# Side-chain changes in a minibinder against a YbhB/YbcL family protein

A methionine sits in a loop of the YbhB/YbcL family Raf kinase inhibitor-like protein from Caulobacteraceae, offering a flexible, greasy side chain to a binding site made almost entirely of loops. Variants of a 92-residue minibinder were compared at this site, each against the current lead. All structures and shifts in binding were computed, and none was checked by experiment.

Target sequence: MSTPAHSGETITIFKVEPRNESGIVVMSPSQEPDGRLADRHSAYHENISPPLIWTDIEGTQSYAVIVEDPDAPQEKPYIHWMIWNIPPEAGGLPEGVPLAQQIDPPHPIIQGRNDNGDYGWFGPRPPQGHGVHRYYFQVFALDQLVEVGPDTPLAELLNILKGHTIAQGEMMATYEAPPRQ

Starting binder: NNDNVDNDSPEGKAIRKKLSKKVKKMAKKAKKRIKKLVAAHGGPDYKVAPNLSLALILEYVEWFEYYLKHGPSVKKLNKWIKMFEKFLGLLQ

This is the structural model for those sequences.
């Protein structure tokens, strides 16, 4: 169950009205039984993007994934990953997507700037003592390609999502800095 | 759909048992198809989609089987069944 809106801005998926009532099921083998994300995906460790798989939506022209942490100590959710123009036939995303603006020319998958200032995945790094943070992997099935560049801010991408989302779904994973030993 | 049932009620427990049995059946079917495809295509690294190999699907199937022991909710089991439908479609 997703956390309701707090006093600040909510995560992207709650701002979009999909056309289809059926949702996308999103999963990762890197999520442990208790919901925690494996250490190798954290910026405290190897900072490798997790593998993701989701259920297919008929009529999809492209998928977008946005990963946000609403528990970060800032008014807006912290953007950990924005990646779009994923082909409908891809079957998901592999572990370890390169930290690059474009992947797979000539039909490029685009990665946006995360809130650490880089392109692509920036993993969980909640401060020690800050408790458990929630990381929402939000998948959007779109009826078109998104024709904007990697420096496009989330607000502009959101306007496109609002007009073009067929279906959506999310997976929530947790992470907490390990206590000092 | 039954996603909102009280998981600890008698109704919820019965639904969880039925859905868990369905997940076990789908996992067995998926593993049988993977074995055939591995043999037919010369190994588990064969890709049924650009980012999805037989090996990776098997990893997901084993993940589901392992976590079935933790008594997943009706909502979680329904999500797993939808994912198994995707896998079985790819493994034809």
């Amino acid at each position: 169950m997703s956390t309701p809106a707090h006093s600040g801005e909510t995560i992207t998926i709650f701002k979009v009205e999909p056309r289809n009532e059926s949702g996308i099921v999103v999963m990762s083998p890197s999520q442990e039984p208790d919901g925690r994300l494996a250490d190798r995906h954290s910026a405290y460790h190897e900072n490798i993007s997790p593998p993701l798989i989701w259920t297919d939506i008929e009529g999809t022209q492209s998928y977008a994934v946005i990963v946000e942490d609403p528990d970060a100590p800032q008014e807006k959710p912290y953007i950990h990953w924005m990646i779009w123009n994923i082909p409908p036939e891809a079957g998901g995303l592999p572990e370890g997507v390169p930290l690059a603006q474009q992947i797979d020319p000539p039909h490029p998958i685009i990665q946006g700037r995360n809130d650490n200032g880089d392109y692509g995945w920036f993993g969980p790094r909640p401060p020690q003592g800050h408790g458990v943070h929630r990381y929402y992997f939000q998948v959007f099935a779109l009826d078109q390609l998104v024709e904007v560049g990697p420096d496009t801010p989330l607000a502009e991408l959101l306007n496109i999502l609002k007009g073009h989302t067929i279906a959506q779904g999310e997976m929530m994973a947790t992470y907490e800095a390990p206590p000092r030993q | 759909n039954n996603d909102n049932v009280d998981n600890d009620s008698p109704e919820g427990k019965a639904i969880r048992k039925k859905l868990s049995k369905k997940v076990k059946k789908m996992a067995k079917k998926a593993k049988k198809r993977i074995k055939k495809l591995v043999a037919a295509h010369g190994g588990p690294d064969y890709k049924v989609a650009p980012n999805l190999s037989l090996a990776l699907i098997l990893e997901y199937v084993e993940w589901f089987e392992y976590y079935l022991k933790h008594g997943p909710s009706v909502k979680k089991l329904n999500k797993w069944i939808k994912m198994f439908e995707k896998f079985l479609g790819l493994l034809q």

The starting binder met the target with a loop (positions 50 to 52), helix 2 (60, 64 and 67) and helix 3 (79, 82, 83, 86 and 87). Both helices touched that methionine, target M27.

## Round 1: Y to W at position 60

Tryptophan here was predicted to diminish binding sharply. The tyrosine had rested against target S28, P29 and I53, whereas the variant could not be placed reliably. The larger ring may not have fitted between them.

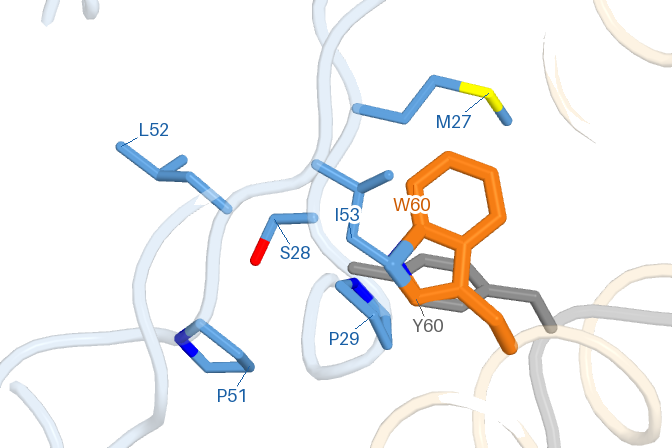
Y to W at position 60 near target S28, P29 and I53, with the old side chain gray, the new one orange and target residues blue. Only one of the repeated predictions is pictured each time, with dashes for its possible hydrogen bonds; the text follows the consensus of the predictions, so the two can differ.

## Round 2: F to I at position 87

Isoleucine made a poorer predicted binder. It lost the phenylalanine's steady contact with target I53, probably for lack of reach, and new contacts along helix 2 did not compensate.

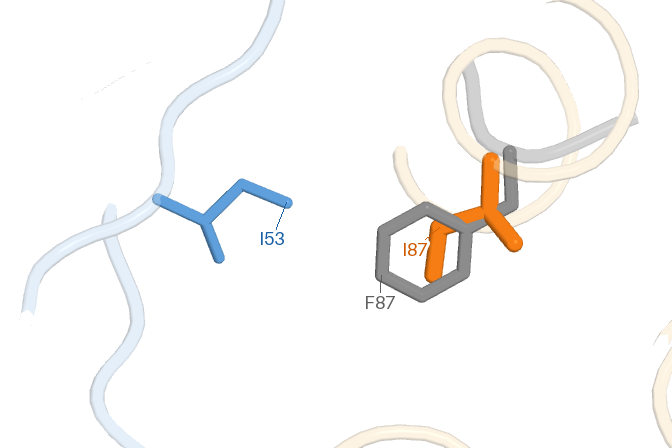
F to I at position 87, beside target I53.

## Round 3: K to L at position 86

With leucine, the design was much less likely to bind, by the model. The lysine had touched target I53, hydrogen-bonded to the W54 backbone and formed a salt bridge with D56. A leucine side chain can make neither polar interaction, and no dependable pose emerged.

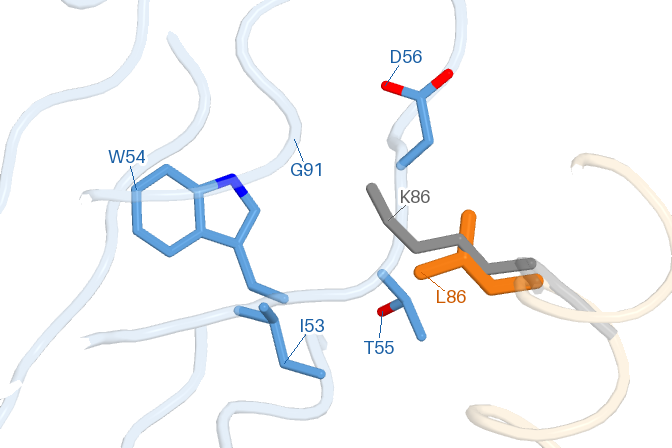
K to L at position 86, with target I53, W54 and D56.

## Round 4: F to Y at position 64

Tyrosine left predicted binding about the same and was not kept. Either ring lay against target M27, so the added hydroxyl seemed to offer little.

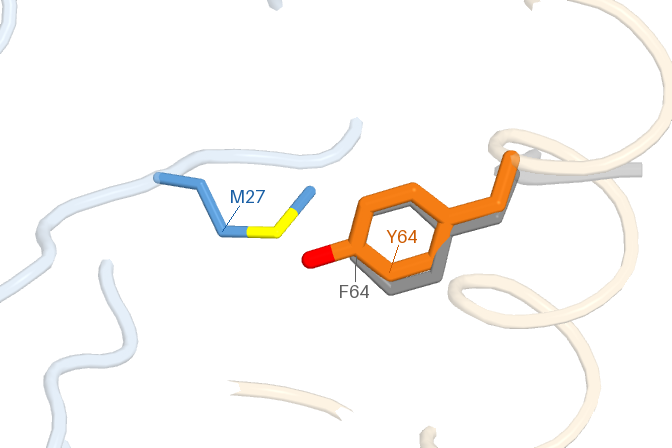
F to Y at position 64, beside target M27.

## Round 5: W to M at position 80

Methionine was predicted to boost binding greatly, and this variant became the current lead. The tryptophan had only grazed target M27, while the flexible methionine settled against it. Binder W63 also gained contact with target S28 and a hydrogen bond to the P29 backbone, and binder Y66 reached target P33, although binder M83 left target T55. Removing the bulky ring may have let helix 2 seat better.

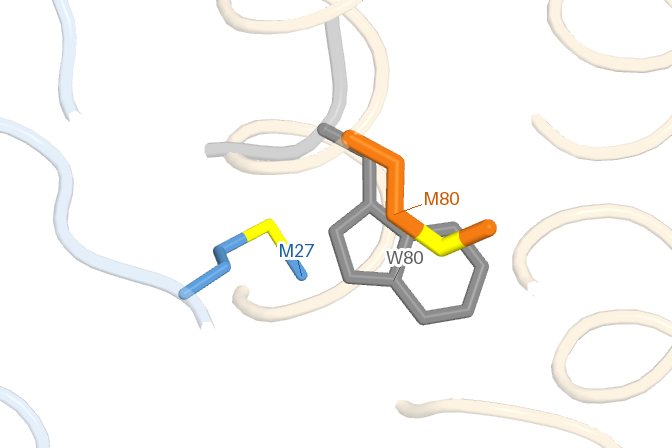
W to M at position 80, beside target M27.

## Round 6: P to V at position 50

Valine was computed to be strongly unfavorable. The proline had sat against target E89 and A90, and without it the binder's placement was uncertain. Proline restricts the backbone, which may have held this binder loop in shape.

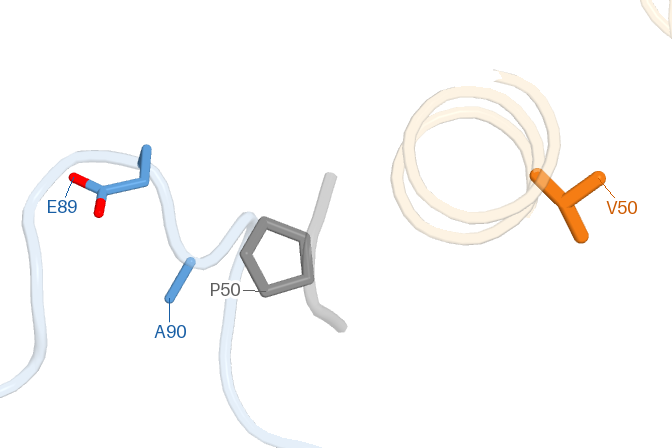
P to V at position 50, overlaid on the earlier pose near target E89 and A90.

## Round 7: A to L at position 49

Leucine was computed to be roughly neutral, so alanine stayed. The alanine had only brushed target E89, A90 and G91. Leucine made firmer contact with G91, but binder L52 lost its own, perhaps an even trade.

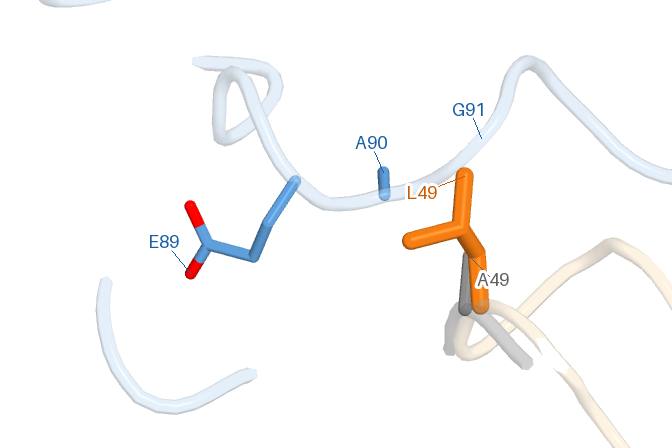
A to L at position 49, with target E89, A90 and G91.

## Round 8: K to M at position 79

This change gave a far poorer predicted binder. The lysine had lain along target V25 and M27, and the variant had no trustworthy pose. Methionine could plausibly pack there too, so the contacts do not explain the drop.

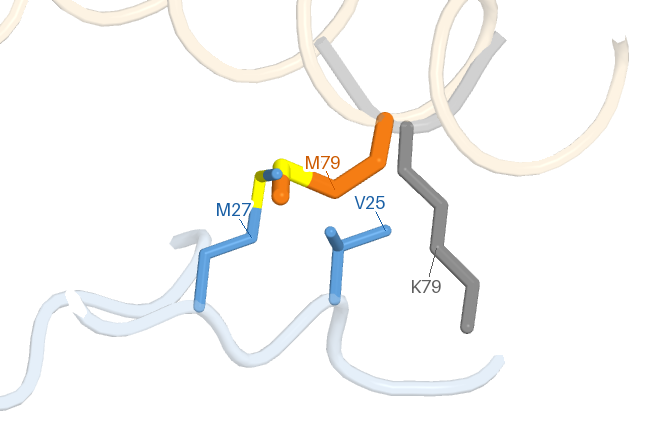
K to M at position 79, overlaid on the earlier pose near target V25 and M27.

## Round 9: N to Y at position 51

By the model, the tyrosine variant was about as likely to bind, and it was not carried forward. It kept the backbone hydrogen bond with target A90 and touched D104 and I109 as well. A new hydrogen bond to D104 replaced one to the target G92 backbone, so gains and losses may have cancelled.

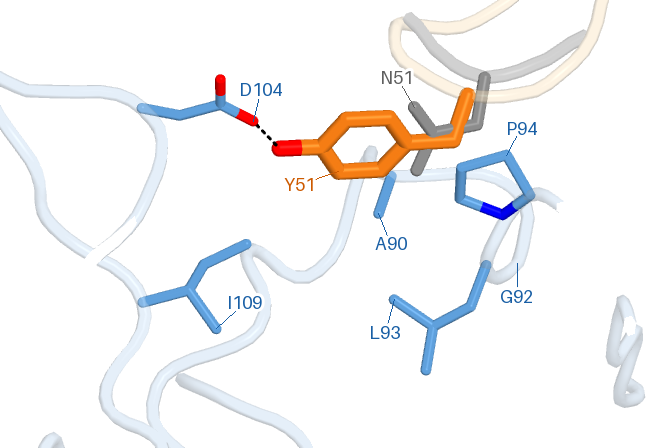
N to Y at position 51, with target A90, G92, D104 and I109.

## Round 10: Y to Q at position 67

Glutamine was predicted to diminish binding. Both residues touched target P33, but an aromatic face probably suits the proline ring better than a polar amide does.

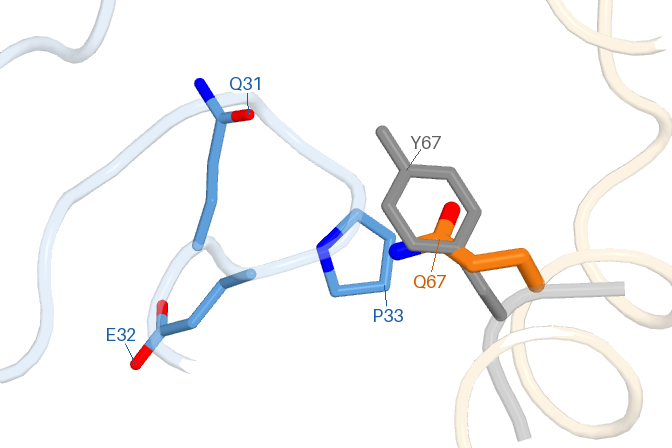
Y to Q at position 67, with target Q31, E32 and P33.

## Round 11: L to K at position 52

Lysine made binding much less likely, by the model. The leucine had nestled against target G91, and the variant found no convincing placement. Burying a charge there may have been costly.

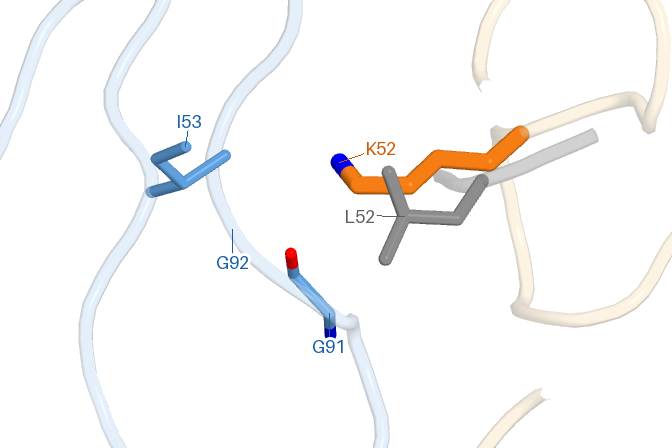
L to K at position 52, overlaid on the earlier pose near target I53, G91 and G92.

## Round 12: K to M at position 86

Methionine was computed to be highly unfavorable. It touched target W54 and T55 but gave up the lysine's hydrogen bond and salt bridge, and the binder loop lost contacts with target A90 and P94. As with leucine, hydrophobic bulk apparently could not replace the charged tip.

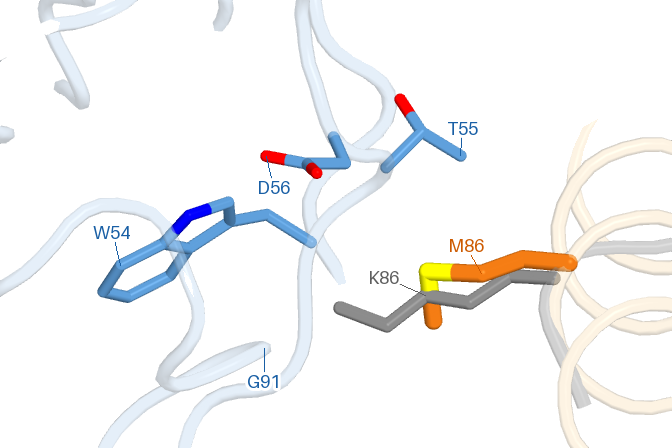
K to M at position 86, with target W54, T55 and D56.

## Round 13: F to D at position 87

Aspartate produced a much poorer predicted binder. The ring that had covered target I53 was gone, and the pose was unresolved. A short, charged side chain is likely an even worse partner for that hydrophobic residue than isoleucine was.

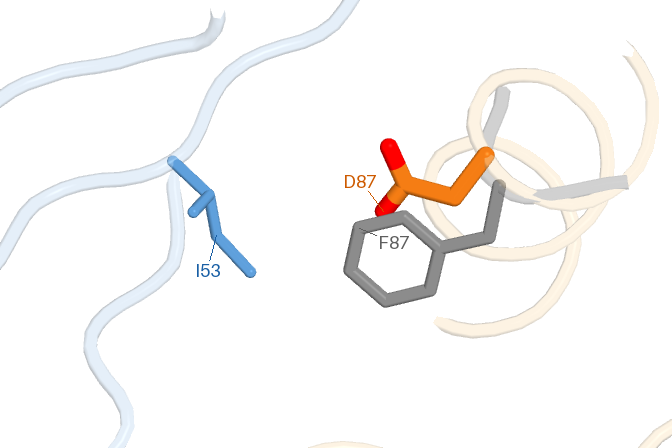
F to D at position 87, overlaid on the earlier pose near target I53.

## Round 14: P to Q at position 50

Glutamine was predicted to diminish binding severely. Proline's fit against target E89 and A90 gave way to no clear arrangement. Like valine, glutamine lacks the backbone-locking ring, again suggesting that loop shape mattered.

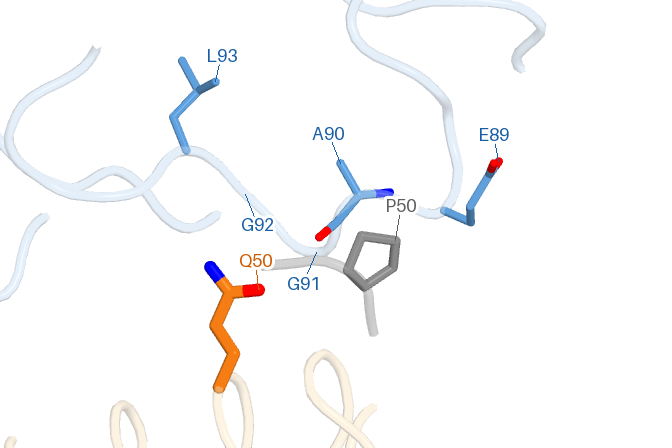
P to Q at position 50, overlaid on the earlier pose near target E89, A90 and G91.

## Round 15: F to W at position 64

Tryptophan was neither a better nor a poorer choice for predicted binding, and phenylalanine remained. The larger ring kept target M27 and reached P29, while binder W63 lost touch with target S28. The position appeared tolerant of different aromatics.

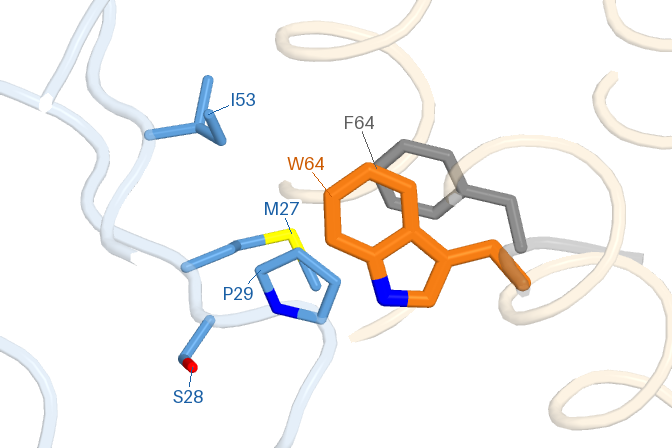
F to W at position 64, with target M27, S28 and P29.

## Round 16: L to I at position 52

Isoleucine was computed to be very unfavorable. It kept the contact with target G91 and added I53, while binder W63 and K86 lost some packing. These contacts hardly explain so large a drop, though branching next to the backbone may have strained the loop.

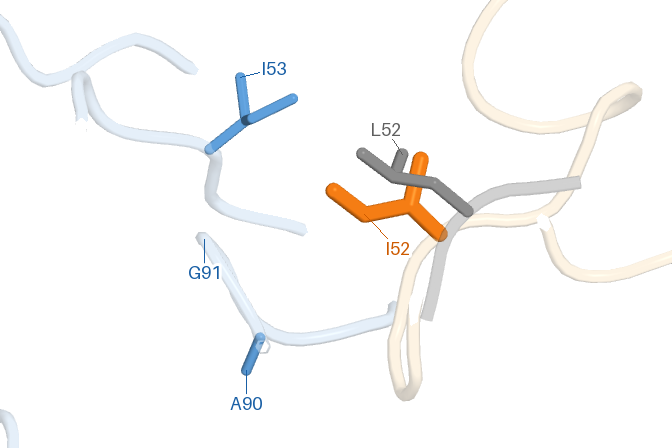
L to I at position 52, with target I53, A90 and G91.

## Round 17: M to I at position 83

Isoleucine made a better predicted binder, which became the current lead. It touched the same target residues as methionine (V25, M27, I53 and W54), and binder W63 and K86 lost some packing, so contacts alone do not account for the gain. A stiffer side chain may have filled this hydrophobic patch at a smaller cost in flexibility.

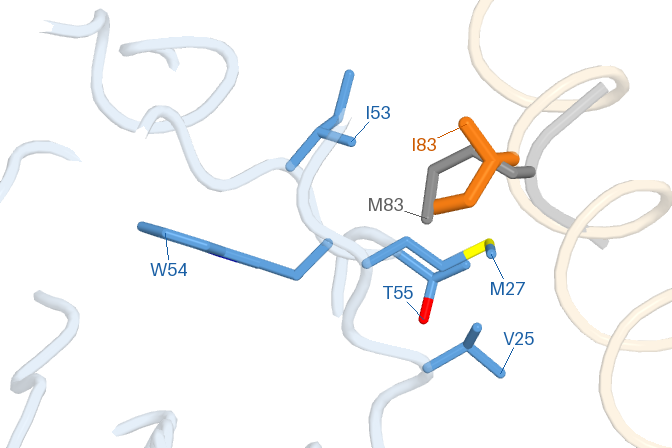
M to I at position 83, with target V25, M27, I53 and W54.

## The final design

The best design combined W to M at position 80 with M to I at position 83, and was a far better predicted binder than the start.

Final binder: NNDNVDNDSPEGKAIRKKLSKKVKKMAKKAKKRIKKLVAAHGGPDYKVAPNLSLALILEYVEWFEYYLKHGPSVKKLNKMIKIFEKFLGLLQ

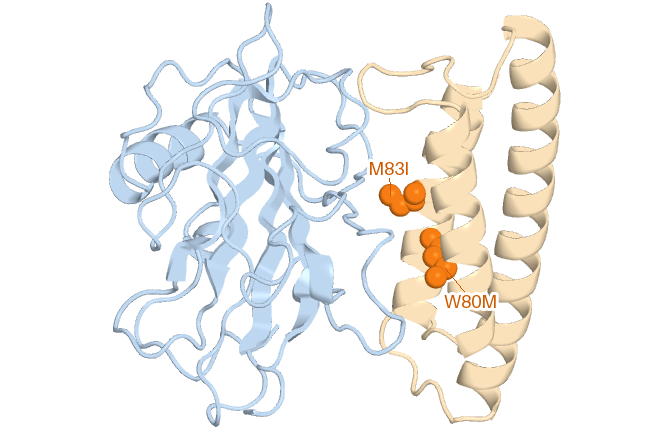
The final complex, with the target pale blue, the binder pale orange and the side chains that differ from the start as orange spheres.

## What this target wants

The predictions favored hydrophobic side chains over the target patch of V25, M27 and I53: methionine at binder position 80, isoleucine at 83 and phenylalanine at 87. At its edge, they favored lysine at 86, bonded to target D56 and the W54 backbone, and lysine at 79, for less clear reasons.

Along helix 2, they favored aromatics against target P29 and P33, with tyrosine preferred at binder positions 60 and 67, while 64 accepted every aromatic tried. The binder loop did best with proline at 50 and leucine at 52, and allowed some freedom at 49 and 51.

By the model, the things to avoid were tryptophan at 60 or 80, uncharged replacements for lysines 79 and 86, smaller or charged residues at 87, and changes at 50 or 52, even one as mild as leucine to isoleucine.